The target is a phasin domain-containing protein from Phyllobacterium.

Target sequence: MAIDWITTLQEQADFATQIAEDVNQTLDLPDLTPGQASRLYRTVEQGAQTFDRIIDEMEQHDLDVSLTAAAETIADVWTNLSVATANKVRVLQGLAPIEFPRSKDEA

Starting nanobody sequence: QVQLVESGGGMVQPGGSLRLSCAASGFILSRPIMSWVRRAPGKGPEWVSTISPAFGKTSYADSVKGRFTISRDNAKNTLYLQMNSLKPEDTALYYCTAEYKLVPLVRVSPILYWGQGTQVTVSS

Every structure and mutation effect below is inferred from computational prediction rather than measured.

## Y113K

What happens when the binder's CDR3 trades a tyrosine for a lysine? Y113K is predicted to be deleterious relative to the starting sequence, which remains the working design. Neither version can be placed reliably on the target, so there are no contacts to explain the difference.

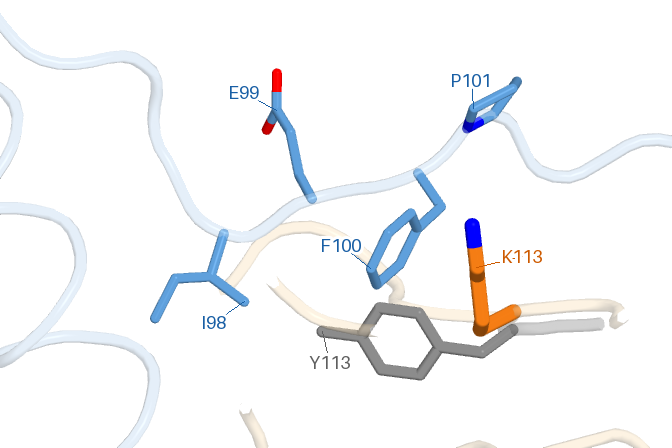
Y113K near target I98, E99, F100 and P101, with the old side chain in gray, the new one in orange and target residues in blue. Only one of the repeated predictions is pictured each time, with dashes for its possible hydrogen bonds; the text follows the consensus of the predictions, so the two can differ.

## S30R

How does a long, positive side chain fare in CDR1? S30R is expected to enhance affinity greatly, and this candidate becomes the working design. With serine, the binder has no dependable position on the target. R30 forms salt bridges with target E45 and D52 and rests against A48, T79 and S82. Arginine probably anchors the loop by reaching the acidic face of this target helix.

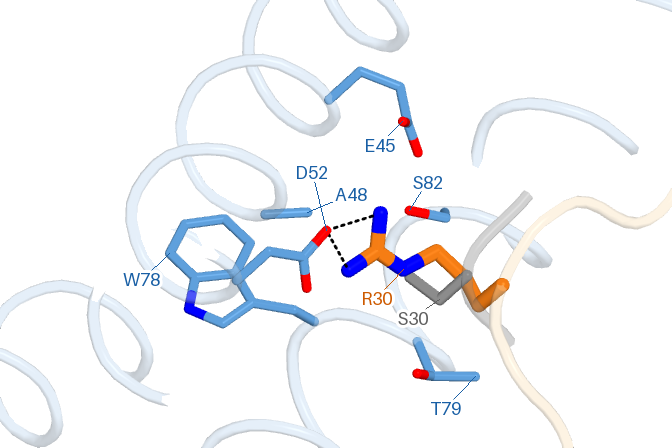
S30R among target E45, A48, D52, T79 and S82.

## L102G

Can glycine stand in for leucine in CDR3? L102G is computed to be highly unfavorable. Either residue only grazes target N80, but other binder positions suffer: K101 loses its packing against target D76, V103 its backbone hydrogen bond to target N80, and I111 its contact with target V83. Glycine's flexibility may loosen the loop that presents them.

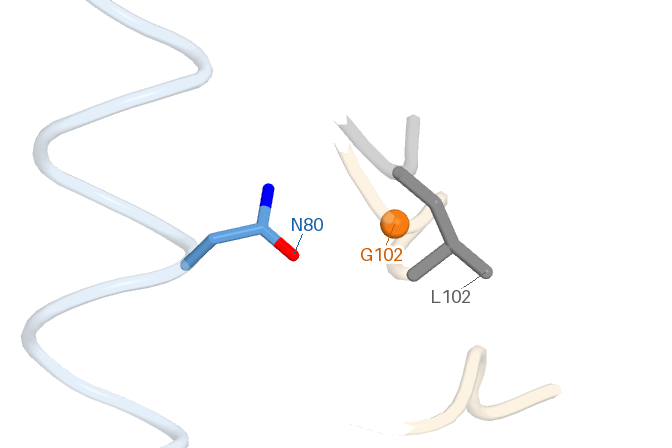
L102G beside target N80.

## R30I

What about a branched, hydrophobic residue at binder position 30? R30I is predicted to destabilize the complex severely. Isoleucine cannot replace the salt bridges to target E45 and D52, and the candidate no longer docks convincingly. A nonpolar side chain seems a poor match for this acidic patch.

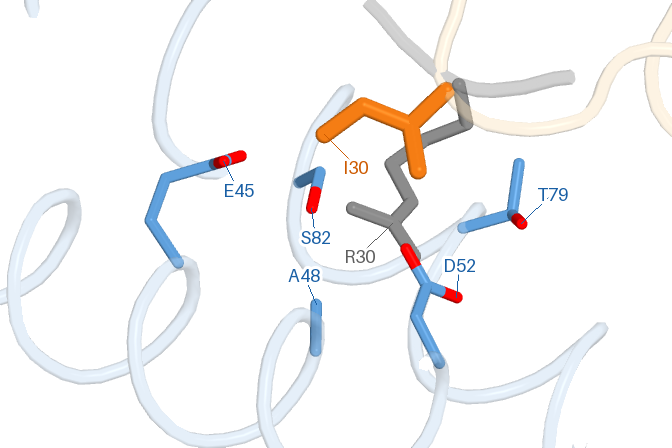
R30I with target E45, A48, D52, T79 and S82.

## K57Y

How does CDR2 respond to an aromatic ring in place of lysine? K57Y is expected to reduce affinity. K57 makes a hydrogen bond to target T68 and a salt bridge to target E72. Tyrosine keeps the hydrogen bond and lies against target V65, T68 and E72, but has no charge to offer. Binder S52 and A54 gain hydrogen bonds to target E72, apparently too little to offset the missing salt bridge and the contacts lost by binder L29 and F55.

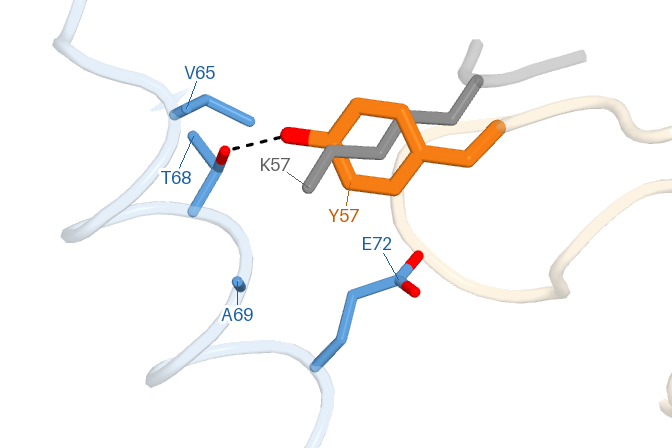
K57Y near target V65, T68, A69 and E72.

## K57E

And if the charge at that position is reversed? K57E is computed to be unfavorable. Glutamate makes no lasting contact with the target, and binder F55 loses its backbone hydrogen bond to target E59. Both replacements give up the salt bridge to target E72, which suggests that lysine's positive charge is useful here.

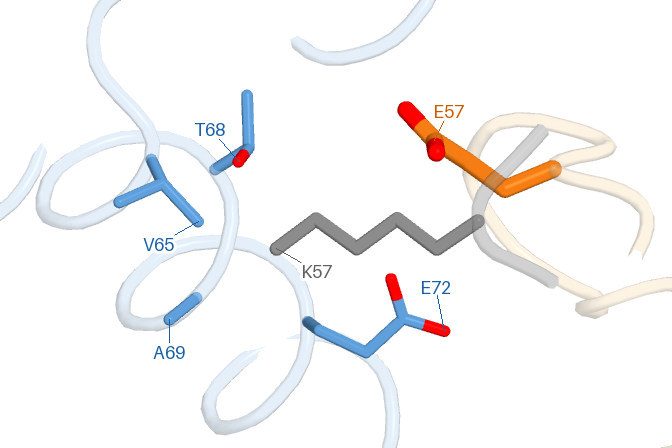
K57E alongside target V65, T68, A69 and E72.

## R30A and Y113L

What comes of pairing R30A in CDR1 with Y113L in CDR3? The combination is predicted to be deleterious. A30 touches target T79 but gives up arginine's salt bridges, while neighboring binder R31 picks one up with target D56. L113 settles against target E99, which the tyrosine only brushes. These gains might explain why the setback is milder than with R30I, though the mutations' separate effects are unknown.

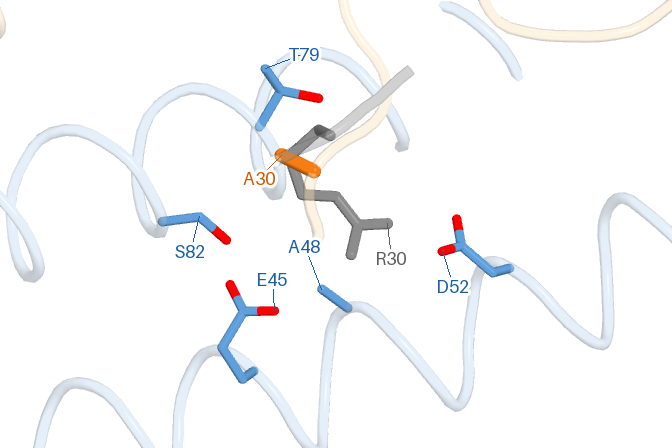
R30A near target E45, A48, D52, T79 and S82.

## R107P and I111P

What do two prolines do to CDR3? Together, R107P and I111P are expected to reduce affinity sharply. In the working design, R107 forms a salt bridge with target D28, and I111 sits against target V83 and I98. The candidate has no trustworthy bound arrangement. Lost side chains or proline's backbone restrictions could be responsible, at either position.

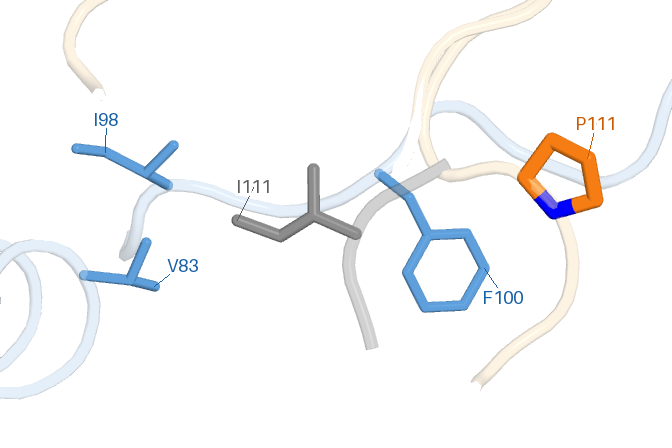
I111P overlaid on the earlier design's pose, with target V83, I98 and F100.

## R30W

Can bulk take the place of charge at binder position 30? R30W is computed to be strongly unfavorable. Of arginine's target partners, tryptophan keeps only A48. Binder R31 gains salt bridges to target D52 and D56, but binder L29 slips away from target V83 and A86. Size alone does not appear to be what this site rewards.

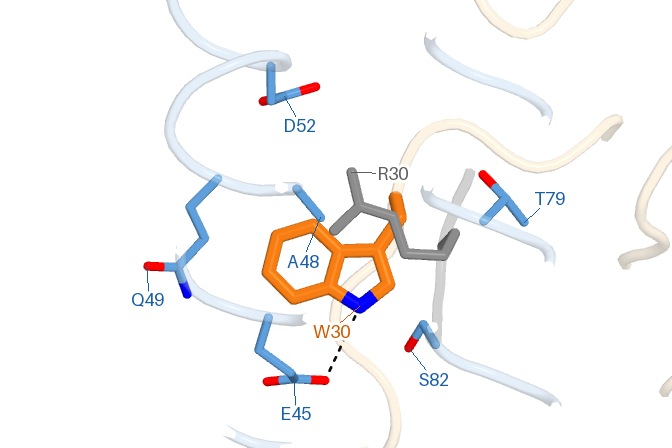
R30W among target E45, A48, Q49 and D52.

## F55L and L112D

How does F55L in CDR2 combine with L112D in CDR3? The pair is predicted to destabilize the complex substantially. F55 spans target I55, M58, E59, T68, A71 and E72, and the smaller leucine no longer reaches the last two. D112 adds a salt bridge to target R102, whereas L112 merely skims target F100 and P101. Thinner packing at binder position 55 is a plausible cause, but this candidate cannot isolate it.

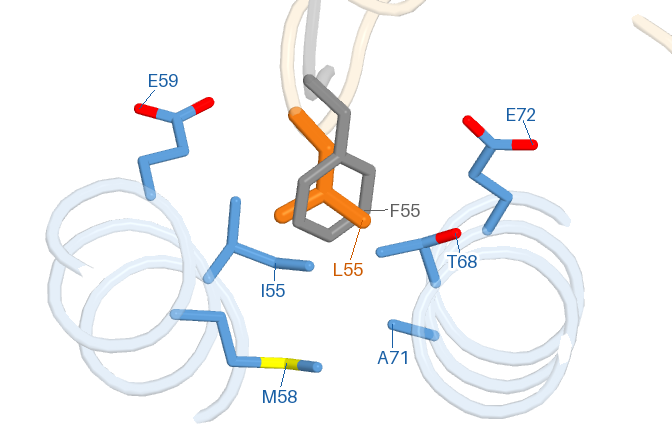
F55L with target I55, M58, E59, T68, A71 and E72.

## K57V and V106Y

What if CDR2 takes K57V while CDR3 takes V106Y? This candidate is predicted to be highly deleterious, and its placement on the target becomes uncertain. Valine cannot reproduce lysine's polar bonds to target T68 and E72, and tyrosine may be too large for the spot V106 occupies against target N80 and L81. Either mutation, or both, could account for the result.

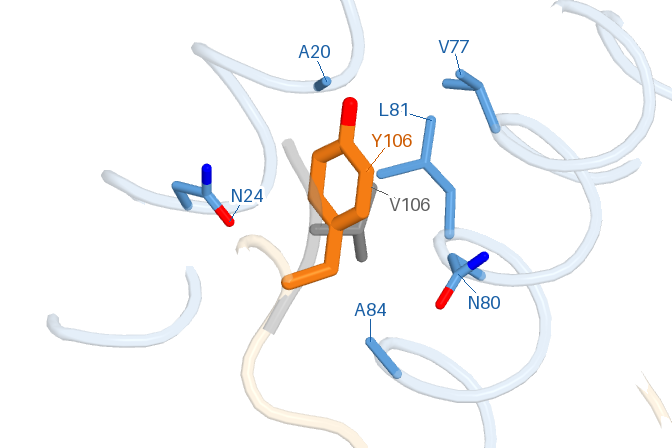
V106Y near target A20, N24, V77, N80, L81 and A84.

## V103S

Does a small polar residue suit position 103 in CDR3? V103S is predicted to be beneficial and joins S30R in the working design. Serine keeps valine's backbone hydrogen bond to target N80 and its contact with target V77, while shedding packing against target D76 and N80. Binder L105 also loses touch with target A20. The contacts do not explain the gain, although serine may be more comfortable beside these polar residues.

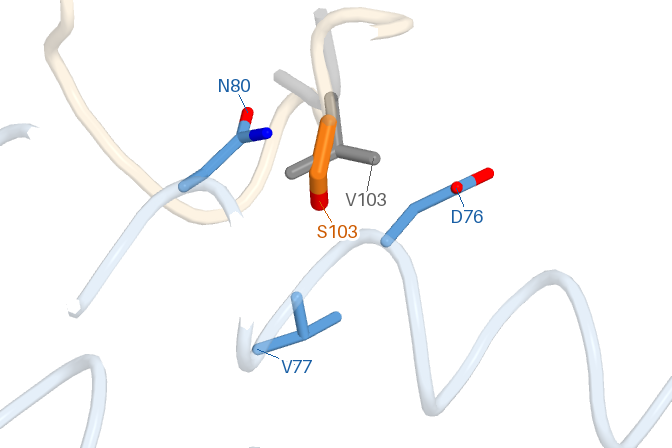
V103S beside target D76, V77 and N80.

## F55K

What happens when lysine replaces the phenylalanine in CDR2? F55K is expected to reduce affinity drastically. The ring covers a patch that includes the target's hydrophobic I55, M58 and A71, and with lysine no reliable binding mode emerges. Despite the acidic target residues E59 and E72 nearby, this site seems to need a broad nonpolar surface.

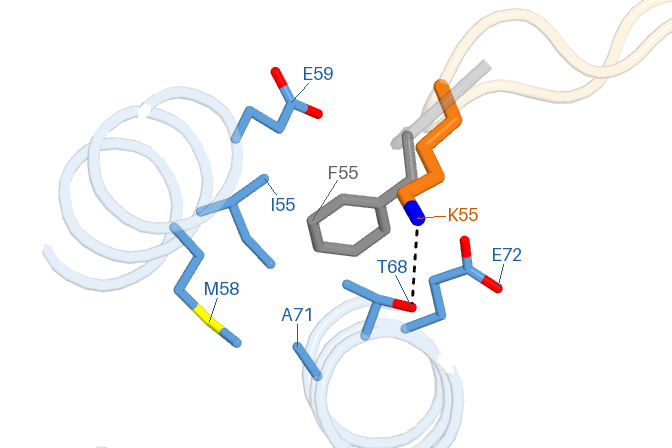
F55K among target I55, M58, E59, T68, A71 and E72.

## K101P

How does proline fare at position 101 in CDR3? K101P is computed to be very unfavorable. Like lysine, proline lies against target D76 and makes a backbone hydrogen bond to target N80, so the contacts offer no explanation. Losing a positive charge beside the aspartate could matter, as could the constraint on the backbone.

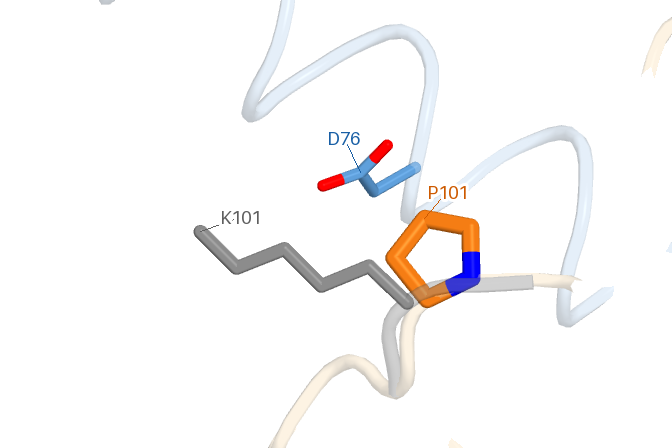
K101P next to target D76.

## K57P and K101E

What follows from replacing a lysine in both CDR2 and CDR3? K57P with K101E is predicted to destabilize the complex greatly. P57 loses hold of target T68 and E72. E101 retains lysine's contacts but puts a negative charge beside target D76. CDR1 also rearranges its salt bridges, and binder L29 leaves target V83 and I98. The result fits a preference for positive residues at both sites, without showing which matters more.

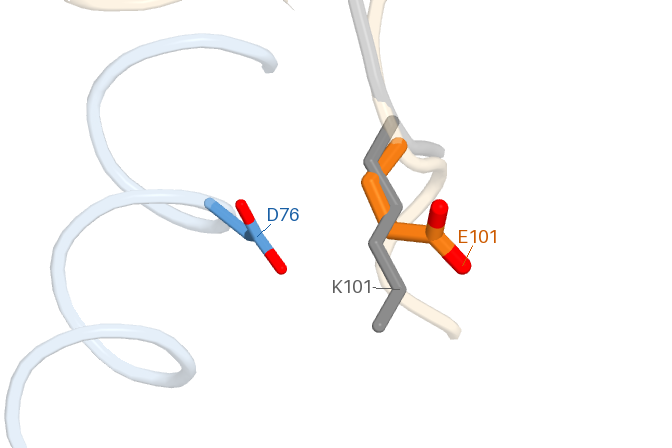
K101E beside target D76.

## R30K

Are lysine and arginine interchangeable at binder position 30? R30K is expected to reduce affinity. Lysine keeps the salt bridge to target E45 but loses the one to D52, along with packing against target T79 and S82. Binder R31 takes over the pairing with target D52. Arginine's broad guanidinium group may simply be better at engaging several partners at once.

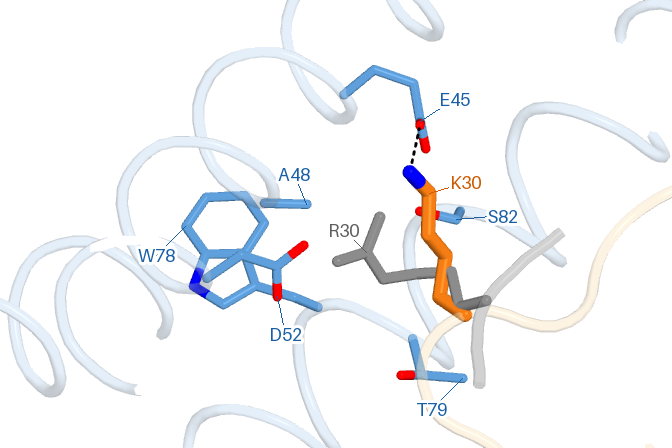
R30K near target E45, A48, D52, T79 and S82.

## P32L and Y100L

What do new leucines in CDR1 and CDR3 bring? P32L and Y100L together are predicted to stabilize the complex, and both enter the working design. L32 lightly touches target T79, where proline has no consistent contact. L100 keeps tyrosine's packing against target T79 and V83 and adds N80.

CDR1 also changes partners. Binder R30 leaves target E45 for salt bridges with D56 and E59 and contact with I55, while binder L29 loses target V83 and I98. The gain may come from local packing or from this rearrangement, and neither mutation can be credited alone.

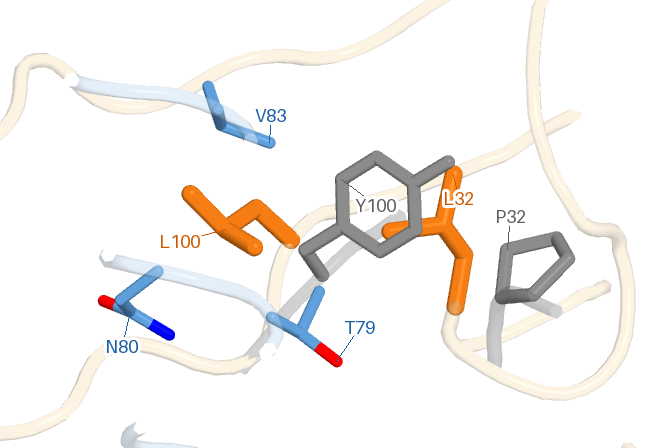
Y100L and P32L with target T79, N80 and V83.

## R31N

Can a neutral polar residue do the job of CDR1's other arginine? R31N is computed to be strongly unfavorable, so R31 stays. In the working design, it forms salt bridges with target E45 and D52. Asparagine preserves the packing against target T79 but offers only a hydrogen bond to D52, and binder A54 loses contact with target I55. This acidic patch appears to need a positive partner, a role that R31 now fills.

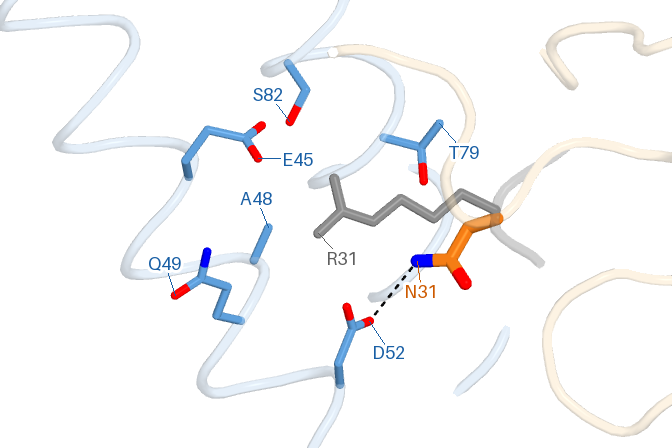
R31N among target E45, Q49, D52 and T79.

## The final design and what the target wants

The best candidate carries S30R, P32L, Y100L and V103S. It is predicted to be far more favorable than the start, with a confidently modelled interface.

Final sequence: QVQLVESGGGMVQPGGSLRLSCAASGFILRRLIMSWVRRAPGKGPEWVSTISPAFGKTSYADSVKGRFTISRDNAKNTLYLQMNSLKPEDTALYYCTAELKLSPLVRVSPILYWGQGTQVTVSS

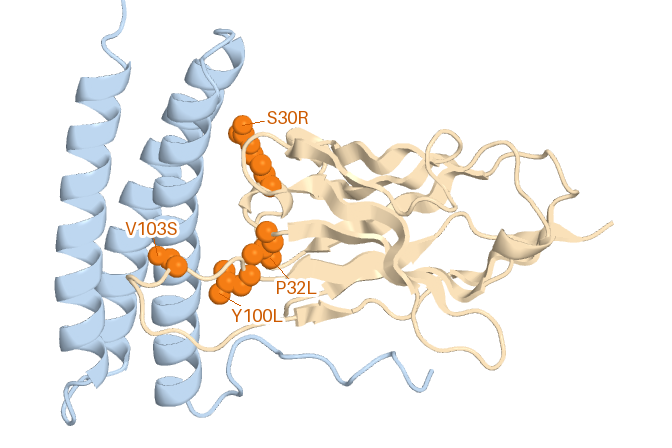
The whole final complex, with the target in pale blue, the binder in pale orange and side chains that differ from the start as orange spheres.

Above all, the predictions favor positive charge facing the target's acidic helices. Arginine is preferred at binder positions 30 and 31, with R30 reaching target D56 and E59, and R31 reaching target E45 and D52. Binder K57, K101 and R107 continue the pattern, pairing with target E72, D76 and D28 respectively.

They also favor well-fitted nonpolar contacts. The binder's aromatic F55 covers the patch around target I55, M58 and A71, while its aliphatic L100, V106, V108 and I111 line the target helix from T79 to A84. Leucine at binder position 100 is supported only together with L32. Serine is preferred to valine at binder position 103, whose backbone bonds to target N80, and L102 seems to support that loop despite making little contact itself.

The predictions argue against removing or reversing those positive charges, putting lysine in place of F55, and introducing glycine or proline into the contacting stretch of CDR3. A new contact is not enough reason to keep a mutation, since several candidates gain salt bridges or hydrogen bonds and are still expected to bind less well.